Side-chain changes in a nanobody against a Roseburia inulinivorans DUF3848 protein

The target is the DUF3848 domain-containing protein from Roseburia inulinivorans.

Target sequence: MVELYEKIKDCCELELTRRDHQLVKNVKQLIPDIMEFTNMILEPSNFDCDTDMYDTLKAHHMGIIQDLMDGMDNQDEVLVMDSLYGGLLEFISLFLEESE

Starting nanobody, numbered sequentially along the chain: QVQLQESGGGLVQAGGSLRLSCAASGGTFRFKLMGWFRQAPGKEREFVAASSLGFDGTYYADSVRGRFTISRDNAKNTVYLEMNSLKPEDTAVYYCAAARRIRLSGLLPSAFDFWGQGTQVTVSS

In silico complex, binder last:
């Protein structure tokens, strides 16, 4: 999870710095890892929690993934960036501790 | 040294309302999950409600759904529990709990890193 968070963050920050329109190409490299995380979230046996919390988290994650895939399909770099930097990073961070 | 401090407990008649507050101090990080458990005499501690950071995530035990509302003030690291339509069965010590991250144990007590001292809620019939 930490590795995926850092890969996505680095990919987004590279686009913000360079603005060279390589975002969709670079994100394609991450799609296998993003789908692996998605499969973990969709697998109910990975959670010992109340199904209400799991259903809520699953619904939010799938909304983010839908927006990401729509952005990738349409070459919409703004939607891809929003889905990753605003959406998926924030979602993954729920499972990570903040330092300090 | 994270500390959680509950307030707002007390004695109330059945059908009445109370509002609990829990303020966190002693840390510089945001909690990904804050919530409430309760324990009646002779019973196991049970989940009541929780709020996750972001995504409007609120979660309730079935016994309180529709009567209790959890809310959160992230700027103050404070969580609130609005308790309405109180019943004698709601009588318990209410504990605030917080977690630095969401865990696969979800809303079990083992999912939470920090606990308050508890505040007594007594609902008379």
């Amino acid at each position: 999870m930490v590795e995926l968070y850092e890969k996505i963050k680095d990919c987004c920050e590279l686009e913000l710095t360079r603005r060279d329109h390589q975002l969709v190409k670079n994100v394609k490299q991450l799609i296998p890892d993003i789908m692996e995380f998605t499969n973990m979230i969709l697998e109910p046996s990975n959670f010992d929690c109340d199904t209400d919390m799991y259903d809520t988290l699953k619904a939010h994650h799938m909304g983010i993934i839908q927006d990401l895939m729509d952005g990738m399909d349409n070459q919409d770099e703004v939607l891809v960036m929003d889905s990753l930097y605003g959406g998926l990073l924030e979602f993954i961070s729920l499972f990570l501790e903040e330092s300090e | 040294q994270v500390q959680l401090q509950e307030s707002g407990g007390g004695l109330v008649q059945a059908g009445g309302s109370l509002r609990l507050s829990c303020a966190a101090s002693g840390g510089t990080f945001r909690f990904k999950l804050m919530g409430w458990f309760r324990q009646a005499p002779g019973k196991e501690r049970e989940f009541v409600a929780a709020s996750s950071l972001g995504f409007d995530g609120t979660y309730y035990a079935d016994s309180v759904r529709g009567r209790f509302t959890i809310s959160r003030d992230n700027a103050k690291n404070t969580v609130y529990l609005e308790m309405n339509s109180l019943k004698p069965e709601d009588t318990a010590v209410y504990y605030c709990a917080a977690a630095r991250r969401i865990r696969l144990s979800g809303l079990l007590p083992s999912a939470f890193d920090f606990w308050g001292q508890g505040t007594q809620v007594t609902v008379s019939s």

All structures and effects described here are computed by a model, and remain unverified by experiment.

The first variant is Leu53→Phe + Tyr59→Met + Leu104→Ile, and it ranks far worse than the starting design, our initial template. In the template's CDR2, Leu53 grazes target Leu94 and Tyr59 lies against target Asp52, Met53 and Thr56. Leu104, in CDR3, rests on target Phe47 and shares a backbone hydrogen bond with Asp48. The variant has no reliable pose, so no one change can be blamed.

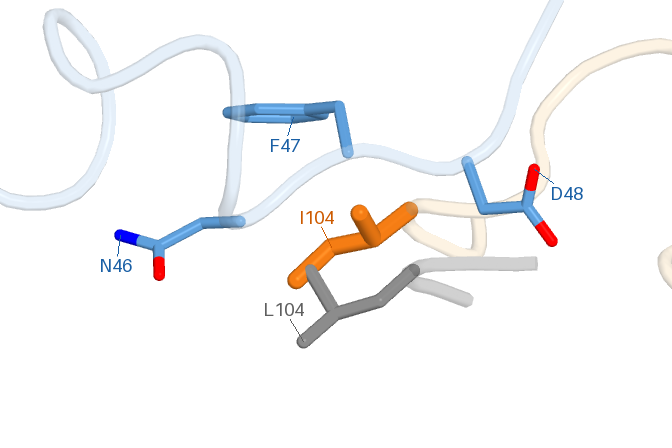
Leu104→Ile beside target Asn46, Phe47 and Asp48, with the old side chain gray, the new one orange and the target blue. Dashes in these pictures mark polar contacts in a single prediction; the text goes by what most predictions agree on, which may be fewer bonds.

Lys32→Arg + Tyr59→Val is predicted to impair binding severely. Lys32, in CDR1, donates hydrogen bonds to the backbone of target Ser93 and Leu96. Arginine keeps the charge but changes the geometry, and valine has much less reach than tyrosine. Either could matter, as the model cannot place this variant confidently.

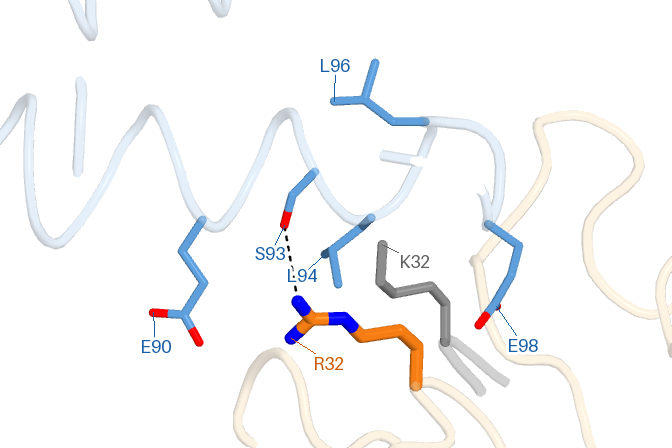
Lys32→Arg with target Glu90, Ser93, Leu94, Leu96 and Glu98.

With Arg30→Ser + Arg101→Leu, the modelled interface deteriorates and the pose becomes uncertain. The template's Arg30 (CDR1) and Arg101 (CDR3) form salt bridges with target Glu98 and Glu97, respectively. Removing both charges plausibly weakens the attraction to this acidic tail.

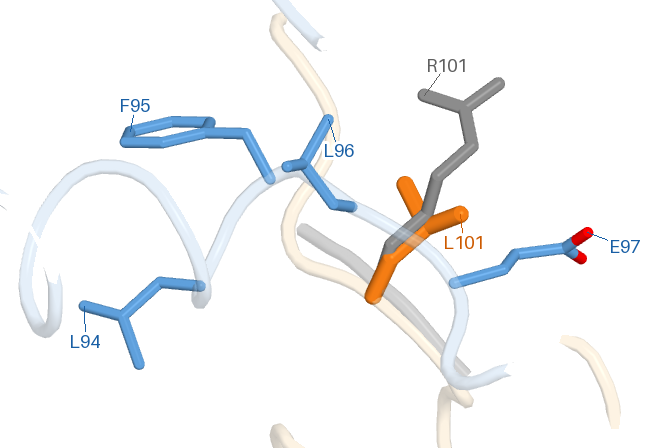
Arg101→Leu with target Leu94, Phe95, Leu96 and Glu97.

Gly54→Leu comes out far behind in the prediction. This CDR2 glycine makes no consistent target contact, yet replacing it leaves no dependable pose. Contacts do not explain that; the loop may need glycine's small size or backbone freedom.

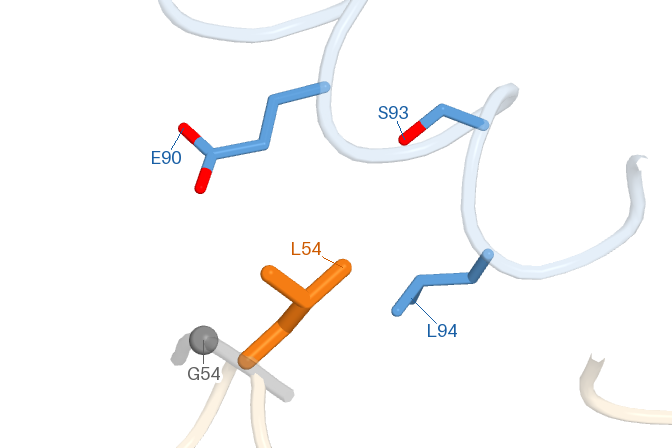
Gly54→Leu near target Glu90, Ser93 and Leu94.

Arg30→Asp is predicted to be deleterious. It puts a negative charge where the binder paired with target Glu98. The pose is unresolved, but a lost salt bridge and added repulsion are reasonable suspects.

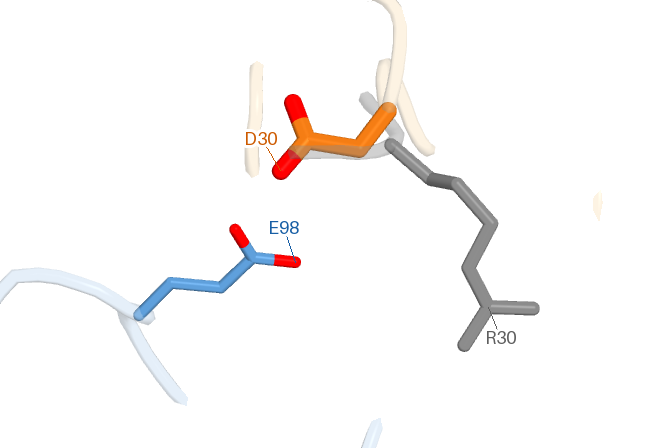
Arg30→Asp near target Glu98.

Lys32→Tyr + Tyr59→Trp ranks much worse. Tyrosine lacks the amine that binds the target backbone at Ser93 and Leu96, and tryptophan asks for more room against target Met53 and Thr56. Without a trustworthy pose, their effects cannot be separated.

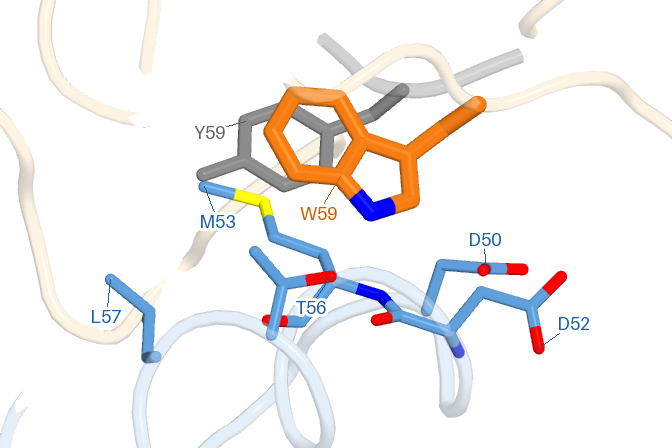
Tyr59→Trp with target Asp50, Asp52, Met53, Thr56 and Leu57.

Arg101→Glu makes the modelled interface deteriorate sharply. The arginine lies along target Phe95, Leu96 and Glu97, pairing with the last. No convincing pose emerges with glutamate, which would presumably repel Glu97.

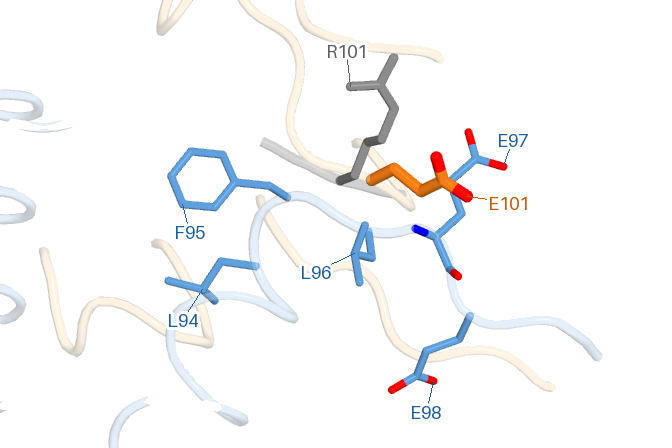
Arg101→Glu, laid onto the earlier design's pose, with target Leu94 through Glu98.

Leu53→Met + Tyr59→Asp + Arg100→His falls far behind in the prediction, with no settled pose. Binder Arg100, in CDR3, forms a salt bridge with target Glu97 and a hydrogen bond to the Glu98 backbone, which a shorter, mostly neutral histidine would struggle to match. Aspartate at 59 also brings an acid toward target Asp52.

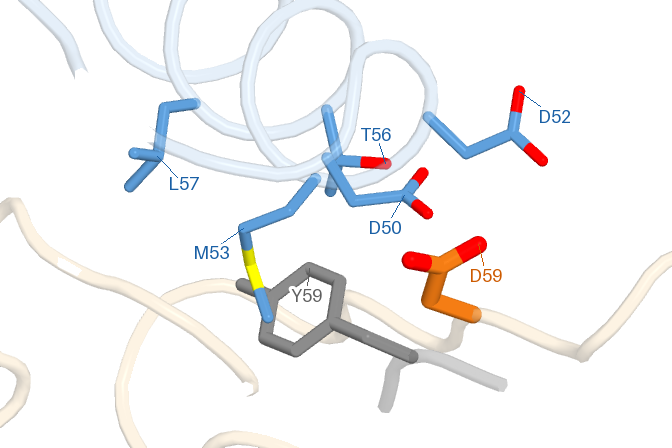
Tyr59→Asp with target Asp50, Asp52, Met53, Thr56 and Leu57.

Phe29→Leu + Arg103→Lys is predicted to be neutral, so the template stays. Phe29, in CDR1, touches the target's terminal Glu100, while Arg103, in CDR3, only brushes target Glu97. Neither replacement keeps a steady contact, suggesting that these peripheral interactions contribute little here.

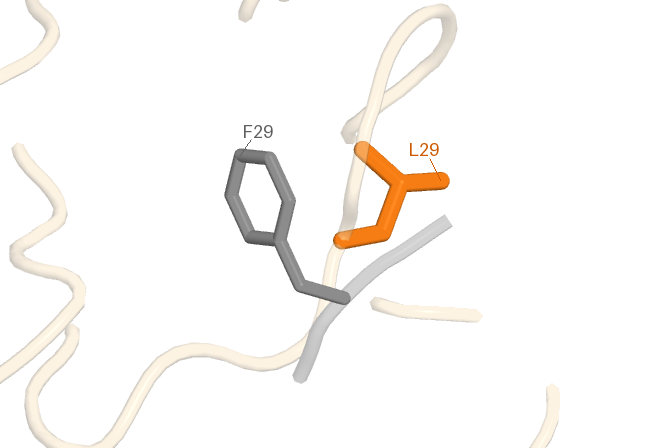
Phe29→Leu, with the old binder laid onto the new pose and no target residue close enough to draw.

For Leu53→Met + Tyr59→Arg, the ranking is far worse. Arginine could in principle pair with target Asp52, but it gives up the ring covering target Met53 and Thr56. The pose is unreliable, and the methionine may share responsibility.

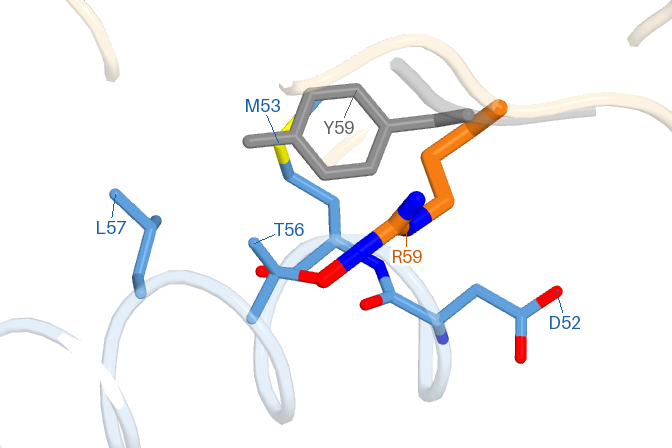
Tyr59→Arg with target Asp52, Met53, Thr56 and Leu57.

Phe55→Met + Leu107→Met is predicted to impair binding. Phe55, in CDR2, nestles among target His60, Ile64, Glu90, Phe91 and Leu94, and Leu107, in CDR3, meets target Met53. Flexible methionines may fill these spaces less well, though there is no firm pose to check.

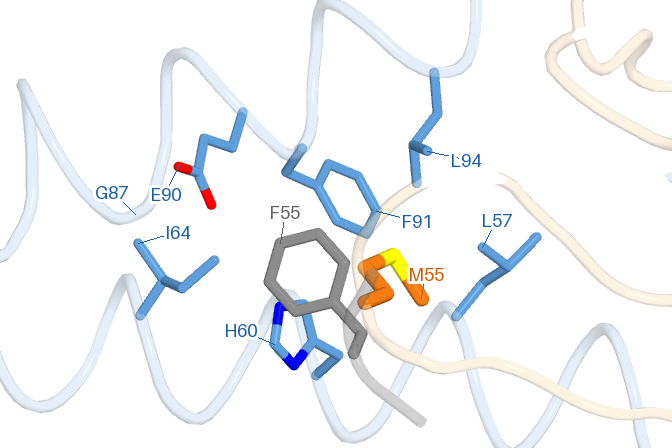
Phe55→Met with target Leu57, His60, Ile64, Gly87, Glu90, Phe91 and Leu94.

With Gly106→Leu, the modelled interface improves, and this variant becomes the template. The CDR3 glycine only skims target Cys49 and Met53, whereas leucine packs against both and against Phe47 and Tyr54. Binder Leu107 also reaches target Thr51. Filling this hydrophobic patch apparently outweighs losing Arg30's salt bridge and Phe55's contact with target Glu90 and backbone hydrogen bond to His60.

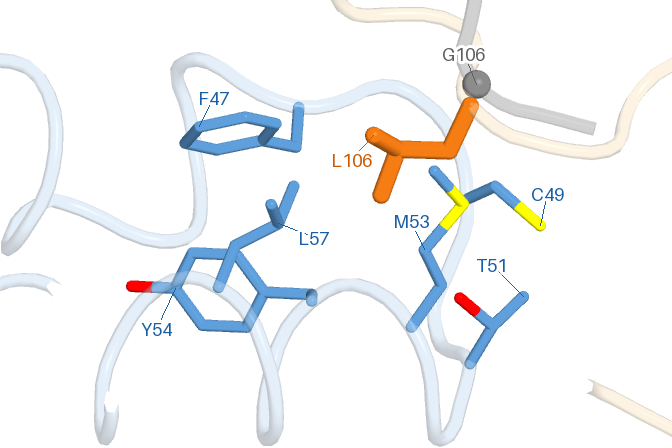
Gly106→Leu with target Phe47, Cys49, Thr51, Met53, Tyr54 and Leu57.

Tyr59→Arg alone ranks far worse than the new template and gives no credible pose. This isolates position 59: the tyrosine's fit against target Met53 and Thr56 seems to matter more than a positive charge near the neighbouring acids.

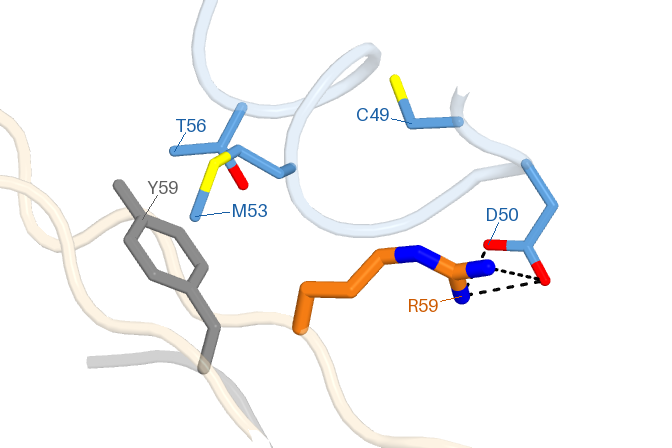
Tyr59→Arg with target Cys49, Asp50, Met53 and Thr56.

Arg101→Ala + Leu104→Pro comes out ahead in the prediction and is carried forward. Alanine still touches target Phe95 and Leu96, while binder Arg103 picks up a salt bridge to target Glu97. Proline retains the Phe47 contact and the backbone hydrogen bond with Asp48, and may stiffen CDR3. Credit cannot be divided, but position 101 can evidently do without a positive charge here.

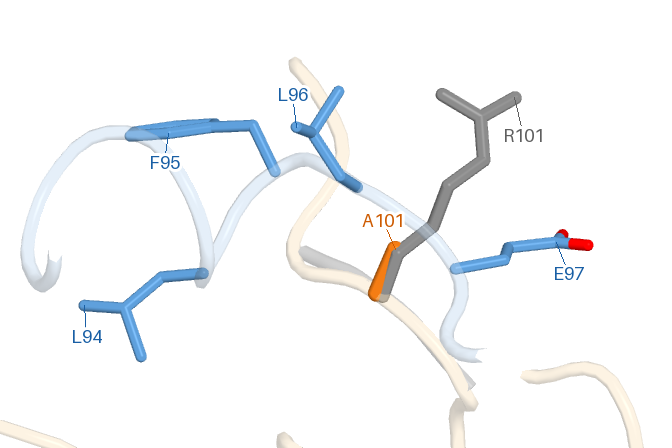
Arg101→Ala with target Leu94, Phe95, Leu96 and Glu97.

Leu106→Pro is predicted to be deleterious. Proline keeps target Phe47 and Met53 but loses Cys49 and Tyr54. Binder Pro104 and Ser105 gain contacts with target Asn46, while Pro104 and Leu108 lose theirs with Asp48. The patch appears to need leucine's reach, and proline may also distort the loop.

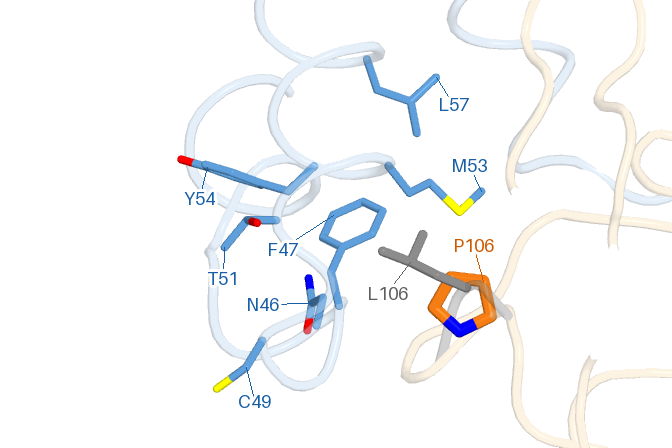
Leu106→Pro with target Asn46, Phe47, Cys49, Thr51, Met53, Tyr54 and Leu57.

Arg30→Tyr + Tyr59→Trp ranks worse. Binder residue 30 only grazes target Glu98 before and after. Tryptophan keeps the tyrosine's contacts with target Asp52, Met53 and Thr56 and even adds a hydrogen bond to Thr56, so the contacts do not account for the decline.

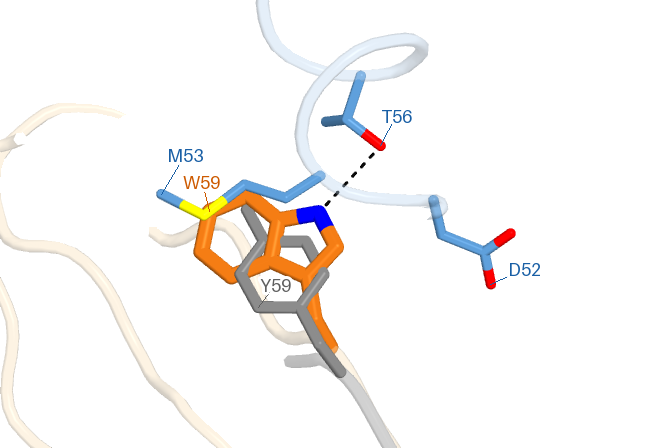
Tyr59→Trp with target Asp52, Met53 and Thr56.

With Arg30→Trp + Gly54→Trp, the modelled interface deteriorates. Trp30 hydrogen-bonds to target Glu100, and Trp54 presses on target Leu94, which glycine hardly reached. However, binder Arg100 stops packing against target Glu97, and Ala101 against Leu96. The added bulk may displace CDR3.

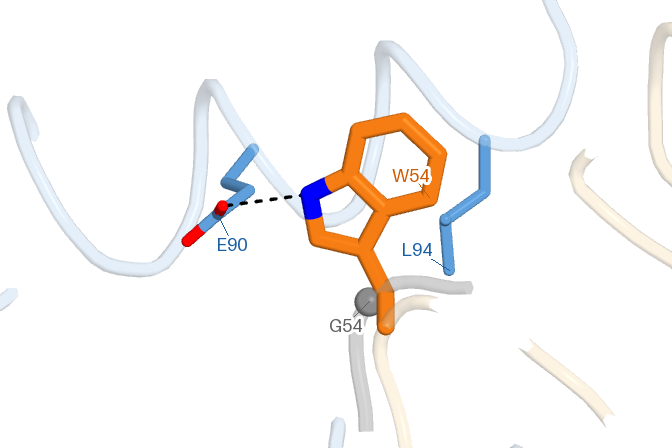
Gly54→Trp with target Glu90 and Leu94.

Leu33→Tyr + Leu107→Val comes out behind in the prediction. Both positions, in CDR1 and CDR3, still touch target Met53, but the shorter valine misses Thr51, and binder Ala101 slips off target Leu96. Looser packing is a plausible cause, though neither change is isolated.

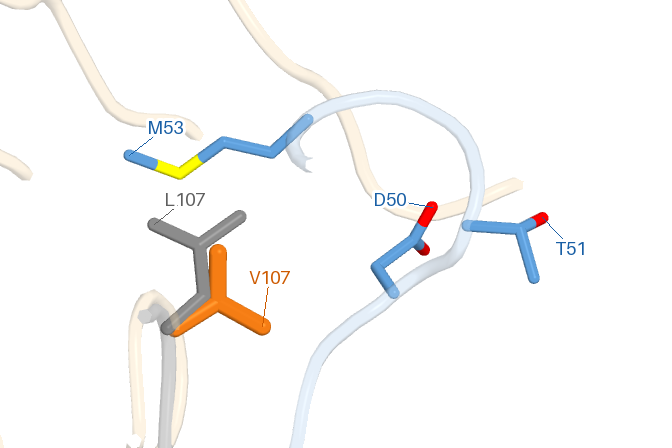
Leu107→Val with target Asp50, Thr51 and Met53.

Asp56→Gly + Gly57→Asp + Arg100→Lys is predicted to improve binding and becomes the template. The CDR2 swap moves aspartate from a position with no steady contact to one where it meets target Thr56 and hydrogen-bonds to His60. Lys100 preserves the salt bridge with target Glu97 but drops the hydrogen bond to the Glu98 backbone. The new His60 interaction may help, although the changes were only tested together.

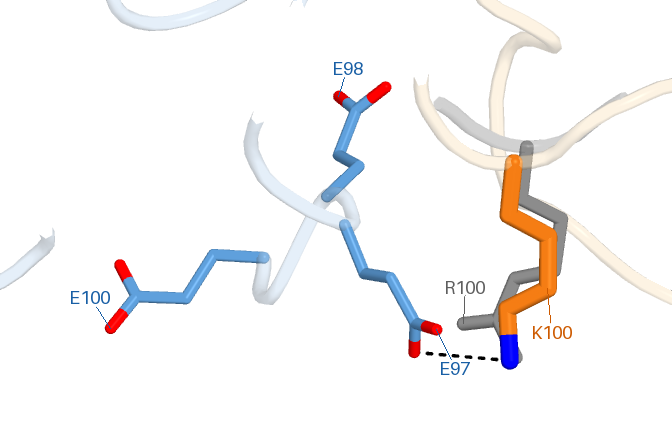
Arg100→Lys with target Glu97, Glu98 and Glu100.

This last variant is the best overall, ranking far better than the start with a confidently predicted interface. It carries Asp56→Gly + Gly57→Asp + Arg100→Lys + Arg101→Ala + Leu104→Pro + Gly106→Leu.

Final sequence: QVQLQESGGGLVQAGGSLRLSCAASGGTFRFKLMGWFRQAPGKEREFVAASSLGFGDTYYADSVRGRFTISRDNAKNTVYLEMNSLKPEDTAVYYCAAAKAIRPSLLLPSAFDFWGQGTQVTVSS

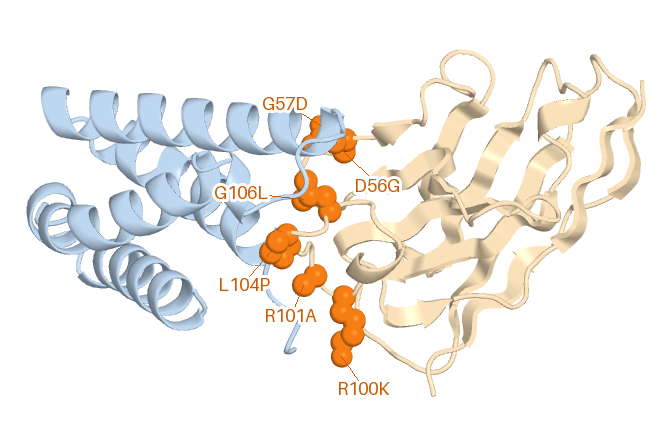
The final complex, with the target pale blue, the binder pale orange and the changed side chains as orange spheres.

The predictions favor a hydrophobic centre. On the binder, that means Leu106 against target Phe47, Met53 and Tyr54, with Leu33, Ile102 and Leu107 also gathered around Met53. They favor keeping the aromatic Tyr59 on target Met53 and Thr56, and Phe55 against His60, Phe91 and Leu94. Backbone hydrogen bonds from binder Ile102 to target Leu94 and from Pro104 to Asp48 hold CDR3, and a small side chain suffices at 101.

Around this centre, the preferred design matches polar groups. Binder Lys32 binds the target backbone at Ser93 and Leu96, and Asp57 meets target His60. Binder Arg30 pairs with target Glu98, Lys100 and Arg103 with Glu97, and framework Arg65 with Asp52. The predictions argue against acids at binder positions 30 and 101, bulk at 54, proline at 106 and arginine at 59. Every variant replacing Lys32 or Tyr59 ranks worse, though usually with other changes present, so both are best kept.